The target is a RelE/ParE family toxin from a type II toxin-antitoxin system of Actinomycetota, possibly one domain of it: MTYSIELTPGARRALTHDLPEAIAVACWNFISGDLAEHPYRVGSSLRDEHLGRYAARRGEFRIIYEIHDQVVVVRVVSIRHRRDVYRPR

The starting design is a 92-residue minibinder: KKKRKEILYYFIINAMREFRKLLKERKVEKAKEYAIKVLKKYLEMGGSFASAVDVLDEMSKELKKILGDEKEKGKFFNEVMSELFKIYEERQ

This is the structural model for those sequences.
């Protein structure tokens, strides 16, 4: 089952303005692919379990999202460029 | 005031009118094809990527409003957004 994607205004701004182009492309490919198809698998529930939010991290970005099963929607709450992405392992 | 900004404005208003018409006629695939065409042209005319995505968001909201179908809204948004990112990547 593939979830519909909703973006908050902040998440949309990140994808269209804040993130470097290559990262924004990779981020959208993740959101519209693996995240939309397997939202419980690709991320982890945040430590504060009362919020029902999840975080997924891929390379240079971290996504906070909600899963709304009743309407089959993944709501992308925020997208952040990882502060440490310029420190490769 | 800029003539290009005014041209882009009227281009979008006219495009939204046609988009709504296609949806009211239940021509969902035609509406999707039209949206991709319009947003590609908008970018060619000098519209920004951020503004194109804002228009896409408005189109998806109109689609849900007219069709009442969250699943179709989601398919529409994902497919058109992916097409826009292909164009964005190609502009490098």
């Amino acid at each position: 089952m593939t979830y519909s994607i909703e973006l908050t205004p902040g998440a949309r701004r990140a994808l269209t303005h804040d993130l470097p182009e290559a990262i924004a492309v990779a981020c959208w490919n993740f959101i519209s692919g693996d995240l939309a198809e397997h939202p419980y698998r690709v991320g982890s529930s945040l430590r504060d379990e009362h919020l029902g939010r999840y975080a997924a991290r891929r390379g240079e970005f971290r996504i906070i999202y909600e899963i709304h099963d009743q309407v089959v929607v993944v709501r992308v709450v925020s997208i952040r460029h990882r502060r440490d992405v310029y420190r490769p392992r | 005031k800029k003539k290009r900004k005014e041209i882009l404005y009227y281009f979008i208003i006219n495009a939204m009118r046609e988009f709504r018409k296609l949806l009211k006629e239940r021509k969902v695939e035609k509406a999707k094809e039209y949206a991709i065409k319009v947003l590609k042209k908008y970018l060619e005319m000098g519209g920004s990527f951020a503004s194109a995505v804002d228009v896409l968001d408005e189109m998806s909201k109109e689609l849900k409003k007219i069709l009442g179908d969250e699943k179709e809204k989601g398919k529409f948004f994902n497919e058109v957004m992916s097409e826009l990112f292909k164009i964005y990547e190609e502009r490098q």

The site on the target combines a strand, Ser4 to Leu7, with a helical surface running from Arg12 to Ser32. The binder's third helix rests Phe49 and Val53 against the target's Thr16, while its Asp54 and Asp57 form salt bridges with the target's Arg12. Its fourth helix spans the strand and a nonpolar target patch made of Leu15, Ala24, Val25 and Trp28.

All structures and binding effects described here are predicted by computation, and none is measured. Each trial makes one or two swaps in the parent sequence, the best binder design so far.

## Trial 1: A50K and F77Y

The binder's Ala50 only grazes the target's Thr16, while Phe77 lies against the target's Leu7 and Trp28. With lysine and tyrosine in their places, the design is predicted to bind more weakly. Its pose is too uncertain to read contacts from. Either the long charged chain or the added hydroxyl may fit poorly, and both are dropped.

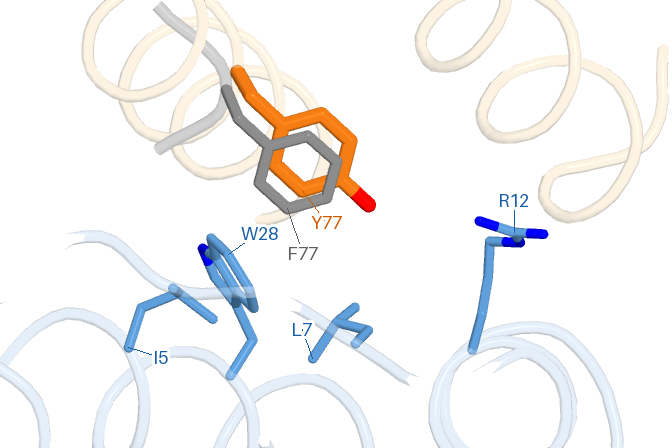
F77Y, with the old side chain in gray, the new one in orange, and the target's Ile5, Leu7, Arg12 and Trp28 in blue. Here and below, any dashes link polar atoms that lie close in one sampled model; a bond that most other predictions lack is treated as absent in the text.

## Trial 2: F49Y

This swap adds a hydroxyl to the binder's Phe49, which touches the target's Thr16. Predicted affinity falls sharply, and no reliable pose emerges. The position may have little room for a longer, more polar ring, though there are no contacts to confirm this.

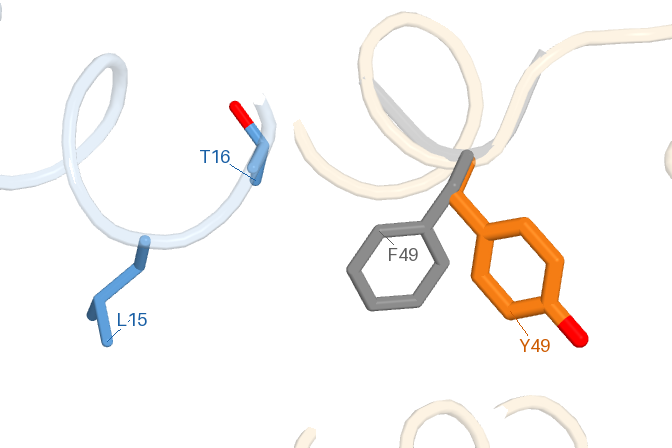
F49Y laid onto the parent's pose, beside the target's Leu15 and Thr16.

## Trial 3: G74H and Y88V

Both swaps are in helix 4, where Gly74 hardly reaches the target's Ser4 and Tyr88 leans on the target's Glu21. The variant is predicted to bind much more tightly and becomes the parent sequence.

His74 now lies against the target's Ser4 and Glu6, and Val88 meets its Val25 as well as Glu21. The binder's Asn78 also gains a hydrogen bond to the backbone of the target's Ile5. Histidine plausibly fills space that glycine leaves empty, and the compact valine may let the helix settle closer, but the credit cannot be divided between them.

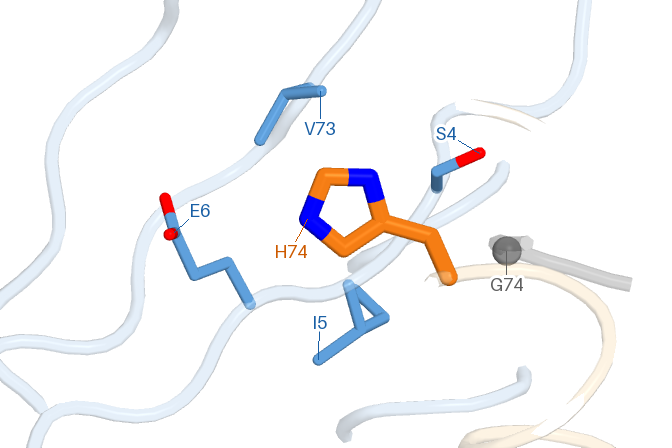
G74H with the target's Ser4, Ile5, Glu6 and Val73.

## Trial 4: F77I and S82W

In the new parent, Phe77 rests on the target's Leu7, and Ser82 hydrogen-bonds to the target's Trp28. Swapping both brings a large fall in predicted affinity.

Ile77 touches the target's Arg12 instead, and Trp82 lies against its Trp28 and Ser32 without the hydrogen bond. Arg12 also loses its salt bridge to the binder's Asp54 and its packing with Asp57. Reshaping helix 4 thus appears to disturb helix 3 too.

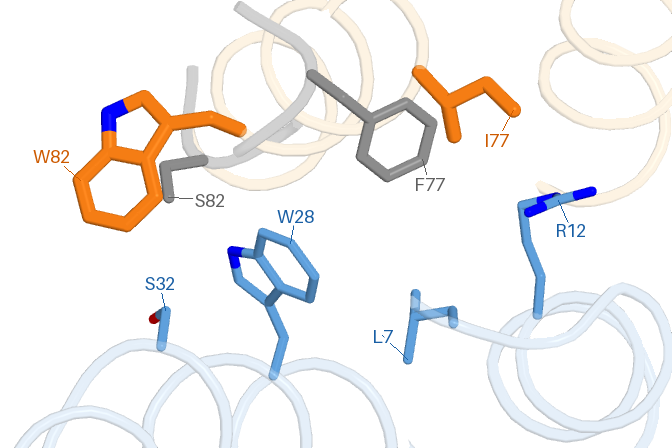
S82W and F77I among the target's Leu7, Arg12, Trp28 and Ser32.

## Trial 5: K64L and E89A

Lys64 in the binder's helix 3 has no lasting contact with the target, while Glu89 in helix 4 touches the target's Val25. Predicted affinity is about unchanged, so the parent stays. Leu64 likewise makes no steady contact, and Ala89 still reaches Val25, suggesting that this contact does not need glutamate's charge.

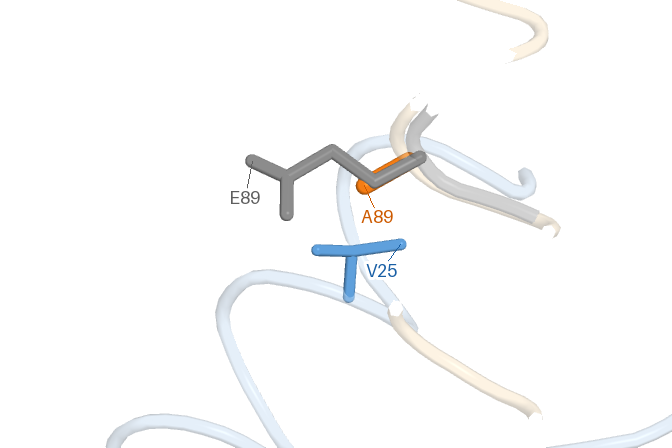
E89A next to the target's Val25.

## Trial 6: F49N and F77A

Two binder rings are replaced together: Phe49, on the target's Thr16, and Phe77, on its Leu7. The result is predicted to bind far more weakly. Asn49 finds a hydrogen bond to the target's Glu21, while Ala77 holds no steady contact. One polar bond probably cannot repay the loss of two nonpolar contacts, although each swap's share is unknown.

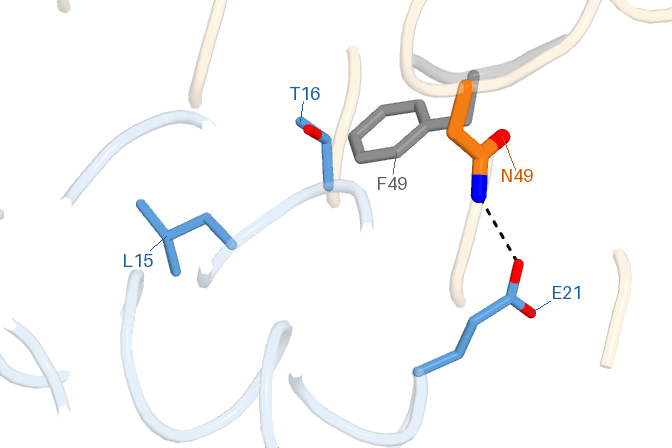
F49N with the target's Leu15, Thr16 and Glu21.

## Trial 7: F49R

Here the binder's ring on the target's Thr16 gives way to a long, positively charged side chain. Predicted affinity falls steeply.

Yet Arg49 is well connected to the target: it hydrogen-bonds to the backbone of Leu15 and Thr16, lies against Thr16 and Glu21, and forms a salt bridge with Glu21. These contacts do not explain the loss. One possibility is that stripping water from the charged group costs more than the new bonds return.

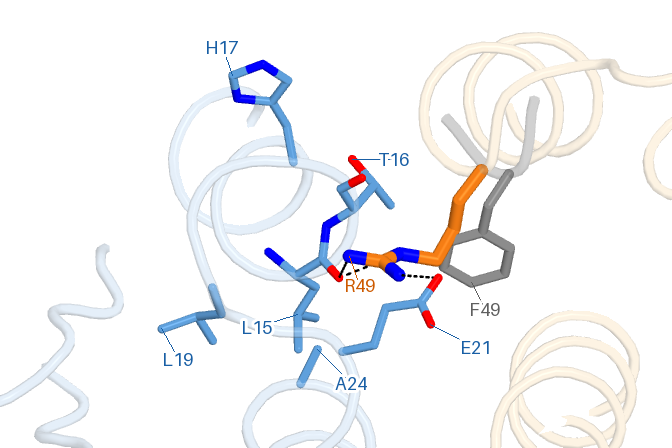
F49R among the target's Leu15, Thr16, His17, Leu19, Glu21 and Ala24.

## Trial 8: F85M

Phe85, in the binder's helix 4, covers the target's Leu15, Ala24, Val25 and Trp28. With methionine there, the design is predicted to bind more weakly. Met85 keeps the same neighbors, but the binder's Asn78 loses its backbone hydrogen bond to the target's Ile5 and gains contact with Trp28. A flexible chain probably fills this patch less well than a broad, rigid ring.

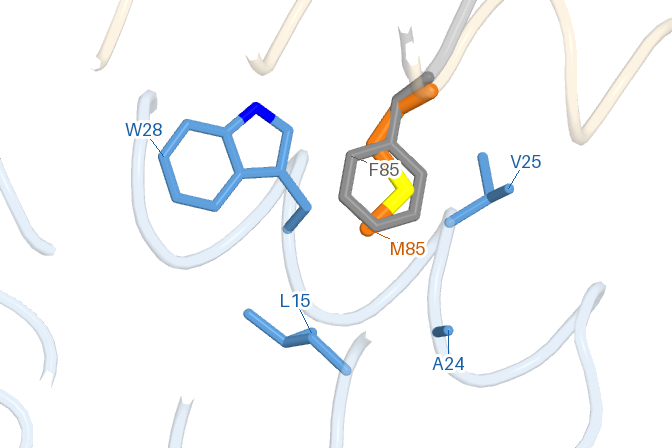
F85M against the target's Leu15, Ala24, Val25 and Trp28.

## Trial 9: M81L and F85L

Leucine replaces both the binder's Met81, which touches the target's Trp28, and Phe85 on the nonpolar patch. Predicted affinity falls.

Leu81 still meets Trp28, but Leu85 retains only the target's Val25 and Trp28. The target's Arg12 loses its packing with the binder's Val53 and Asp57 and its salt bridge to Asp54, and now touches Phe77. Incomplete filling of the patch may shift the binder, though either swap could contribute.

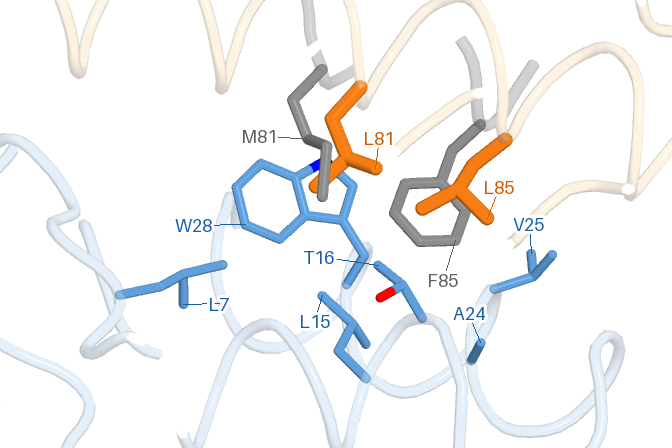
F85L and M81L with the target's Leu7, Leu15, Thr16, Ala24, Val25 and Trp28.

## Trial 10: D54Y

The binder's Asp54 is one of the helix 3 acids paired with the target's Arg12. Changing it to tyrosine gives a design predicted to bind much more weakly. Tyr54 finds no stable partner on the target, so the likely cause is a salt bridge lost with nothing to replace it.

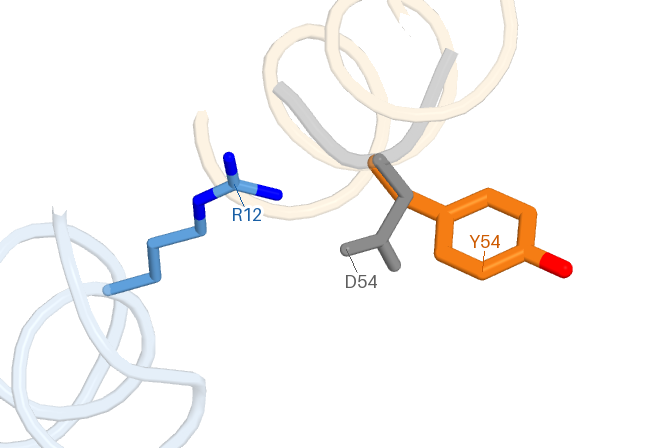
D54Y beside the target's Arg12.

## Trial 11: S82L and F85N

The binder's Ser82, hydrogen-bonded to the target's Trp28, turns nonpolar, while Phe85 on the neighboring patch turns small and polar. Predicted affinity falls a long way, and the binder cannot be placed with confidence. Leucine's side chain cannot make serine's bond, and asparagine is a poor match for a greasy surface, so both are plausible causes.

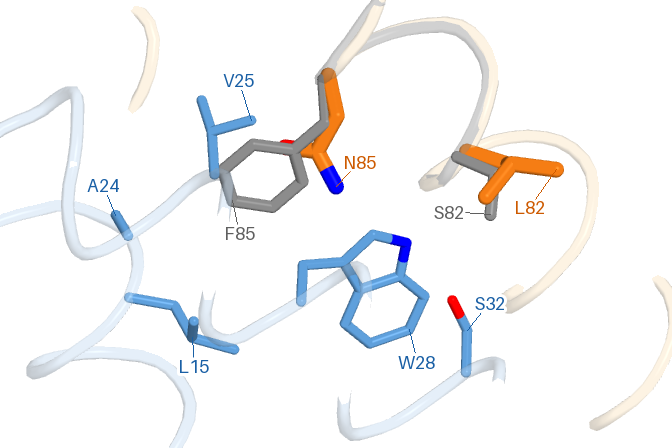
F85N and S82L laid onto the parent's pose, with the target's Leu15, Ala24, Val25, Trp28 and Ser32.

## Trial 12: K24E and S82T

The binder's Lys24, in helix 1, makes no steady target contact, and its Ser82 bonds to the target's Trp28. The variant is predicted to bind about as tightly as the parent and is not kept. Glu24 gains no contact, and Thr82 preserves the hydrogen bond, as expected of a residue that also carries a hydroxyl.

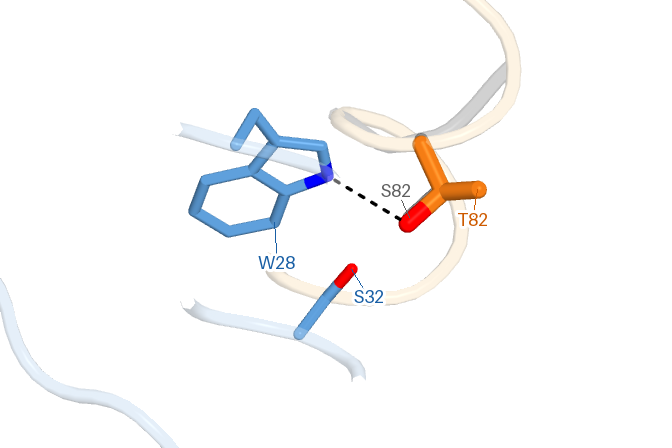
S82T with the target's Trp28 and Ser32.

## Trial 13: D57E and E89F

The binder's Asp57 both lies against the target's Arg12 and pairs with its charge, while Glu89 touches the target's Val25. These swaps cause a large fall in predicted affinity. Glu57 only brushes Arg12, with no salt bridge, whereas Phe89 still meets Val25. The longer acid probably misplaces its charge, although a cost from the new ring cannot be excluded.

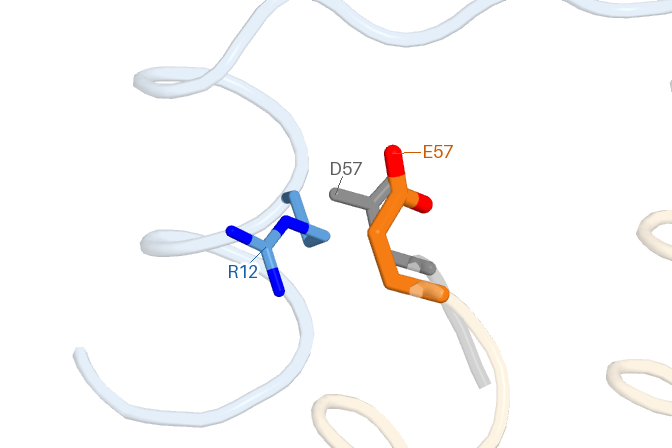
D57E near the target's Arg12.

## Trial 14: K30E and S82T

A charge reversal at the binder's Lys30, a helix 2 residue with no regular target contact, accompanies threonine at Ser82, the partner of the target's Trp28. Predicted affinity holds roughly level, and the parent is retained. Thr82 keeps the hydrogen bond and Glu30 stays out of the interface, which likely explains the lack of change.

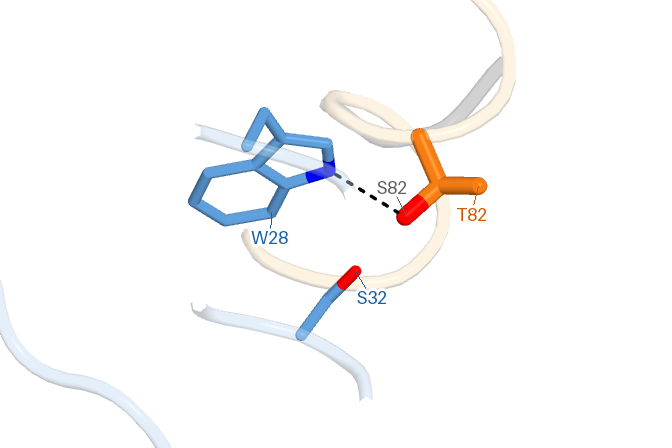
S82T facing the target's Trp28 and Ser32.

## Trial 15: V53I and F85L

The binder's Val53 sits against the target's Arg12 and Thr16, and its Phe85 covers the nonpolar patch. With the first enlarged and the second reduced, the design is predicted to bind far more weakly. There is no dependable pose to inspect. Leu85 may underfill the patch, as it seems to in trial 9, and Ile53 may add crowding.

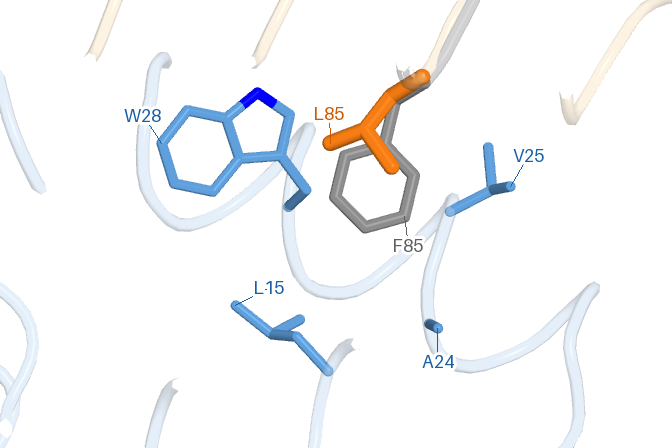
F85L laid onto the parent's pose, with the target's Leu15, Ala24, Val25 and Trp28.

## Trial 16: F77D

Aspartate replaces the binder's Phe77, the ring resting on the target's Leu7. Predicted affinity falls heavily. Asp77 makes no lasting contact, and a short, charged side chain has little to offer a leucine. This single swap supports what the paired swaps at position 77 suggest, that the large nonpolar ring matters.

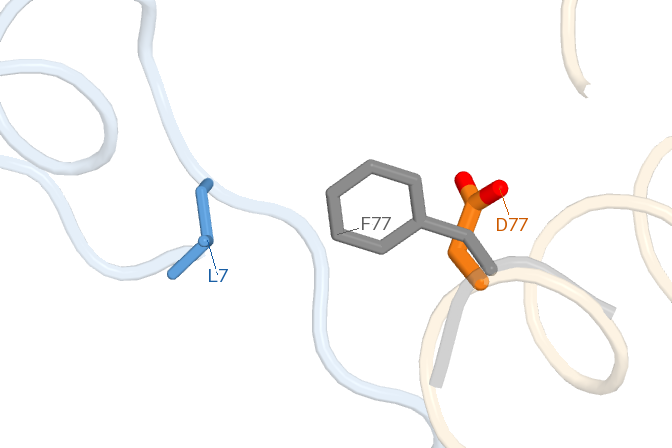
F77D opposite the target's Leu7.

## Trial 17: F49L

Leucine replaces the binder's Phe49, the ring resting on the target's Thr16. This design is predicted to bind more tightly and becomes the parent sequence. Leu49 touches the same residue, so the contacts alone do not explain the gain. Taken with the tyrosine, asparagine and arginine variants, it suggests that the position prefers a nonpolar side chain, with the smaller leucine fitting more comfortably than a ring.

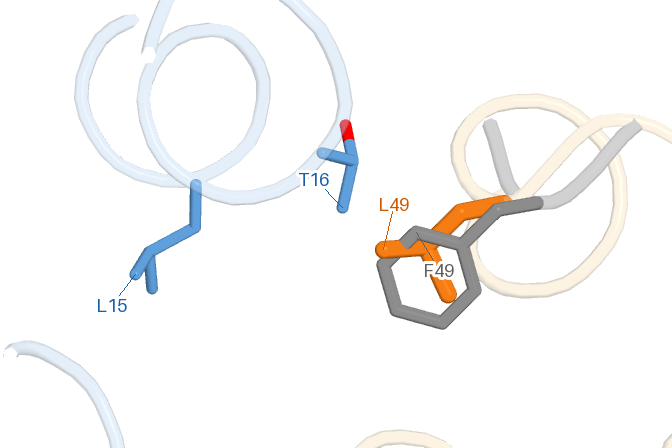
F49L beside the target's Leu15 and Thr16.

## Trial 18: D57H

The binder's Asp57, which lies along the target's Arg12 and forms a salt bridge with it, becomes histidine. The variant is predicted to bind much more weakly. His57 still touches Arg12 but makes no salt bridge, and the binder's Gln92 loses its packing against the target's Glu21. As with Glu57, the likely problem is the absence of a well-placed negative charge.

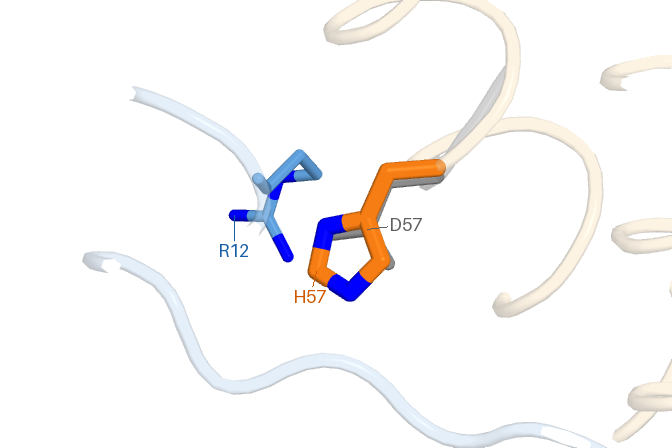
D57H next to the target's Arg12.

## Trial 19: S82T

Threonine is now tried alone at the binder's Ser82, which hydrogen-bonds to the target's Trp28. Predicted affinity stays about the same, and the parent keeps its serine. The hydrogen bond survives, although the binder's Gln92 no longer rests against the target's Glu21. The hydroxyl seems to be the useful part, with the extra methyl adding little.

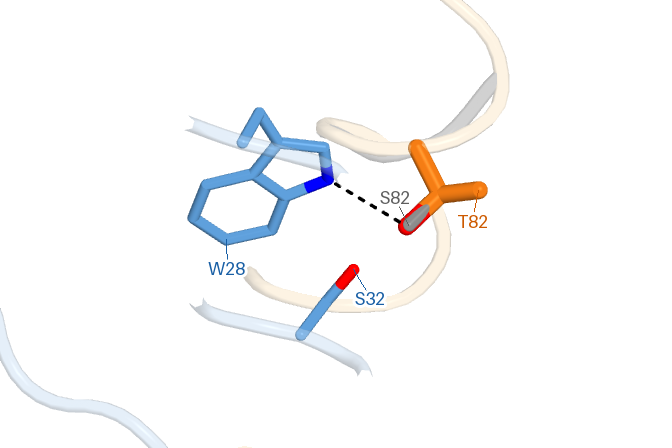
S82T alongside the target's Trp28 and Ser32.

## The resulting design

The best design carries F49L, G74H and Y88V, has a confidently modelled interface, and is predicted to bind much more tightly than the start: KKKRKEILYYFIINAMREFRKLLKERKVEKAKEYAIKVLKKYLEMGGSLASAVDVLDEMSKELKKILGDEKEKHKFFNEVMSELFKIVEERQ

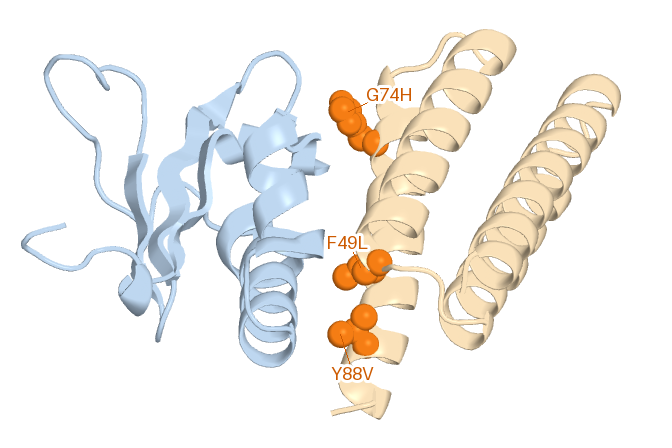
The whole final complex, with the target in pale blue, the binder in pale orange, and the side chains changed by F49L, G74H and Y88V as orange spheres.

## What this target wants

On the binder's helix 3, the predictions favor aspartates at 54 and 57, both paired with the target's Arg12, and valine retained at 53. Position 49, over the target's Thr16, does best with a medium-sized nonpolar residue, leucine.

On helix 4, they favor phenylalanine at 77 against the target's Leu7, and at 85 against its Leu15, Ala24, Val25 and Trp28. Trp28 also takes packing from the binder's Met81 and a hydrogen bond from serine or threonine at 82. Histidine at 74, over the target's strand, and valine at 88, by its Glu21 and Val25, are favored as a pair. Binder positions 24, 30 and 64 tolerate the swaps tried, and 89 accepts alanine.

The predictions argue against disturbing either salt bridge, replacing the rings at 77 and 85, or putting polar or charged groups at 49, even ones that add contacts. Bulky residues at 82 also look unfavorable, though that evidence comes only from paired swaps.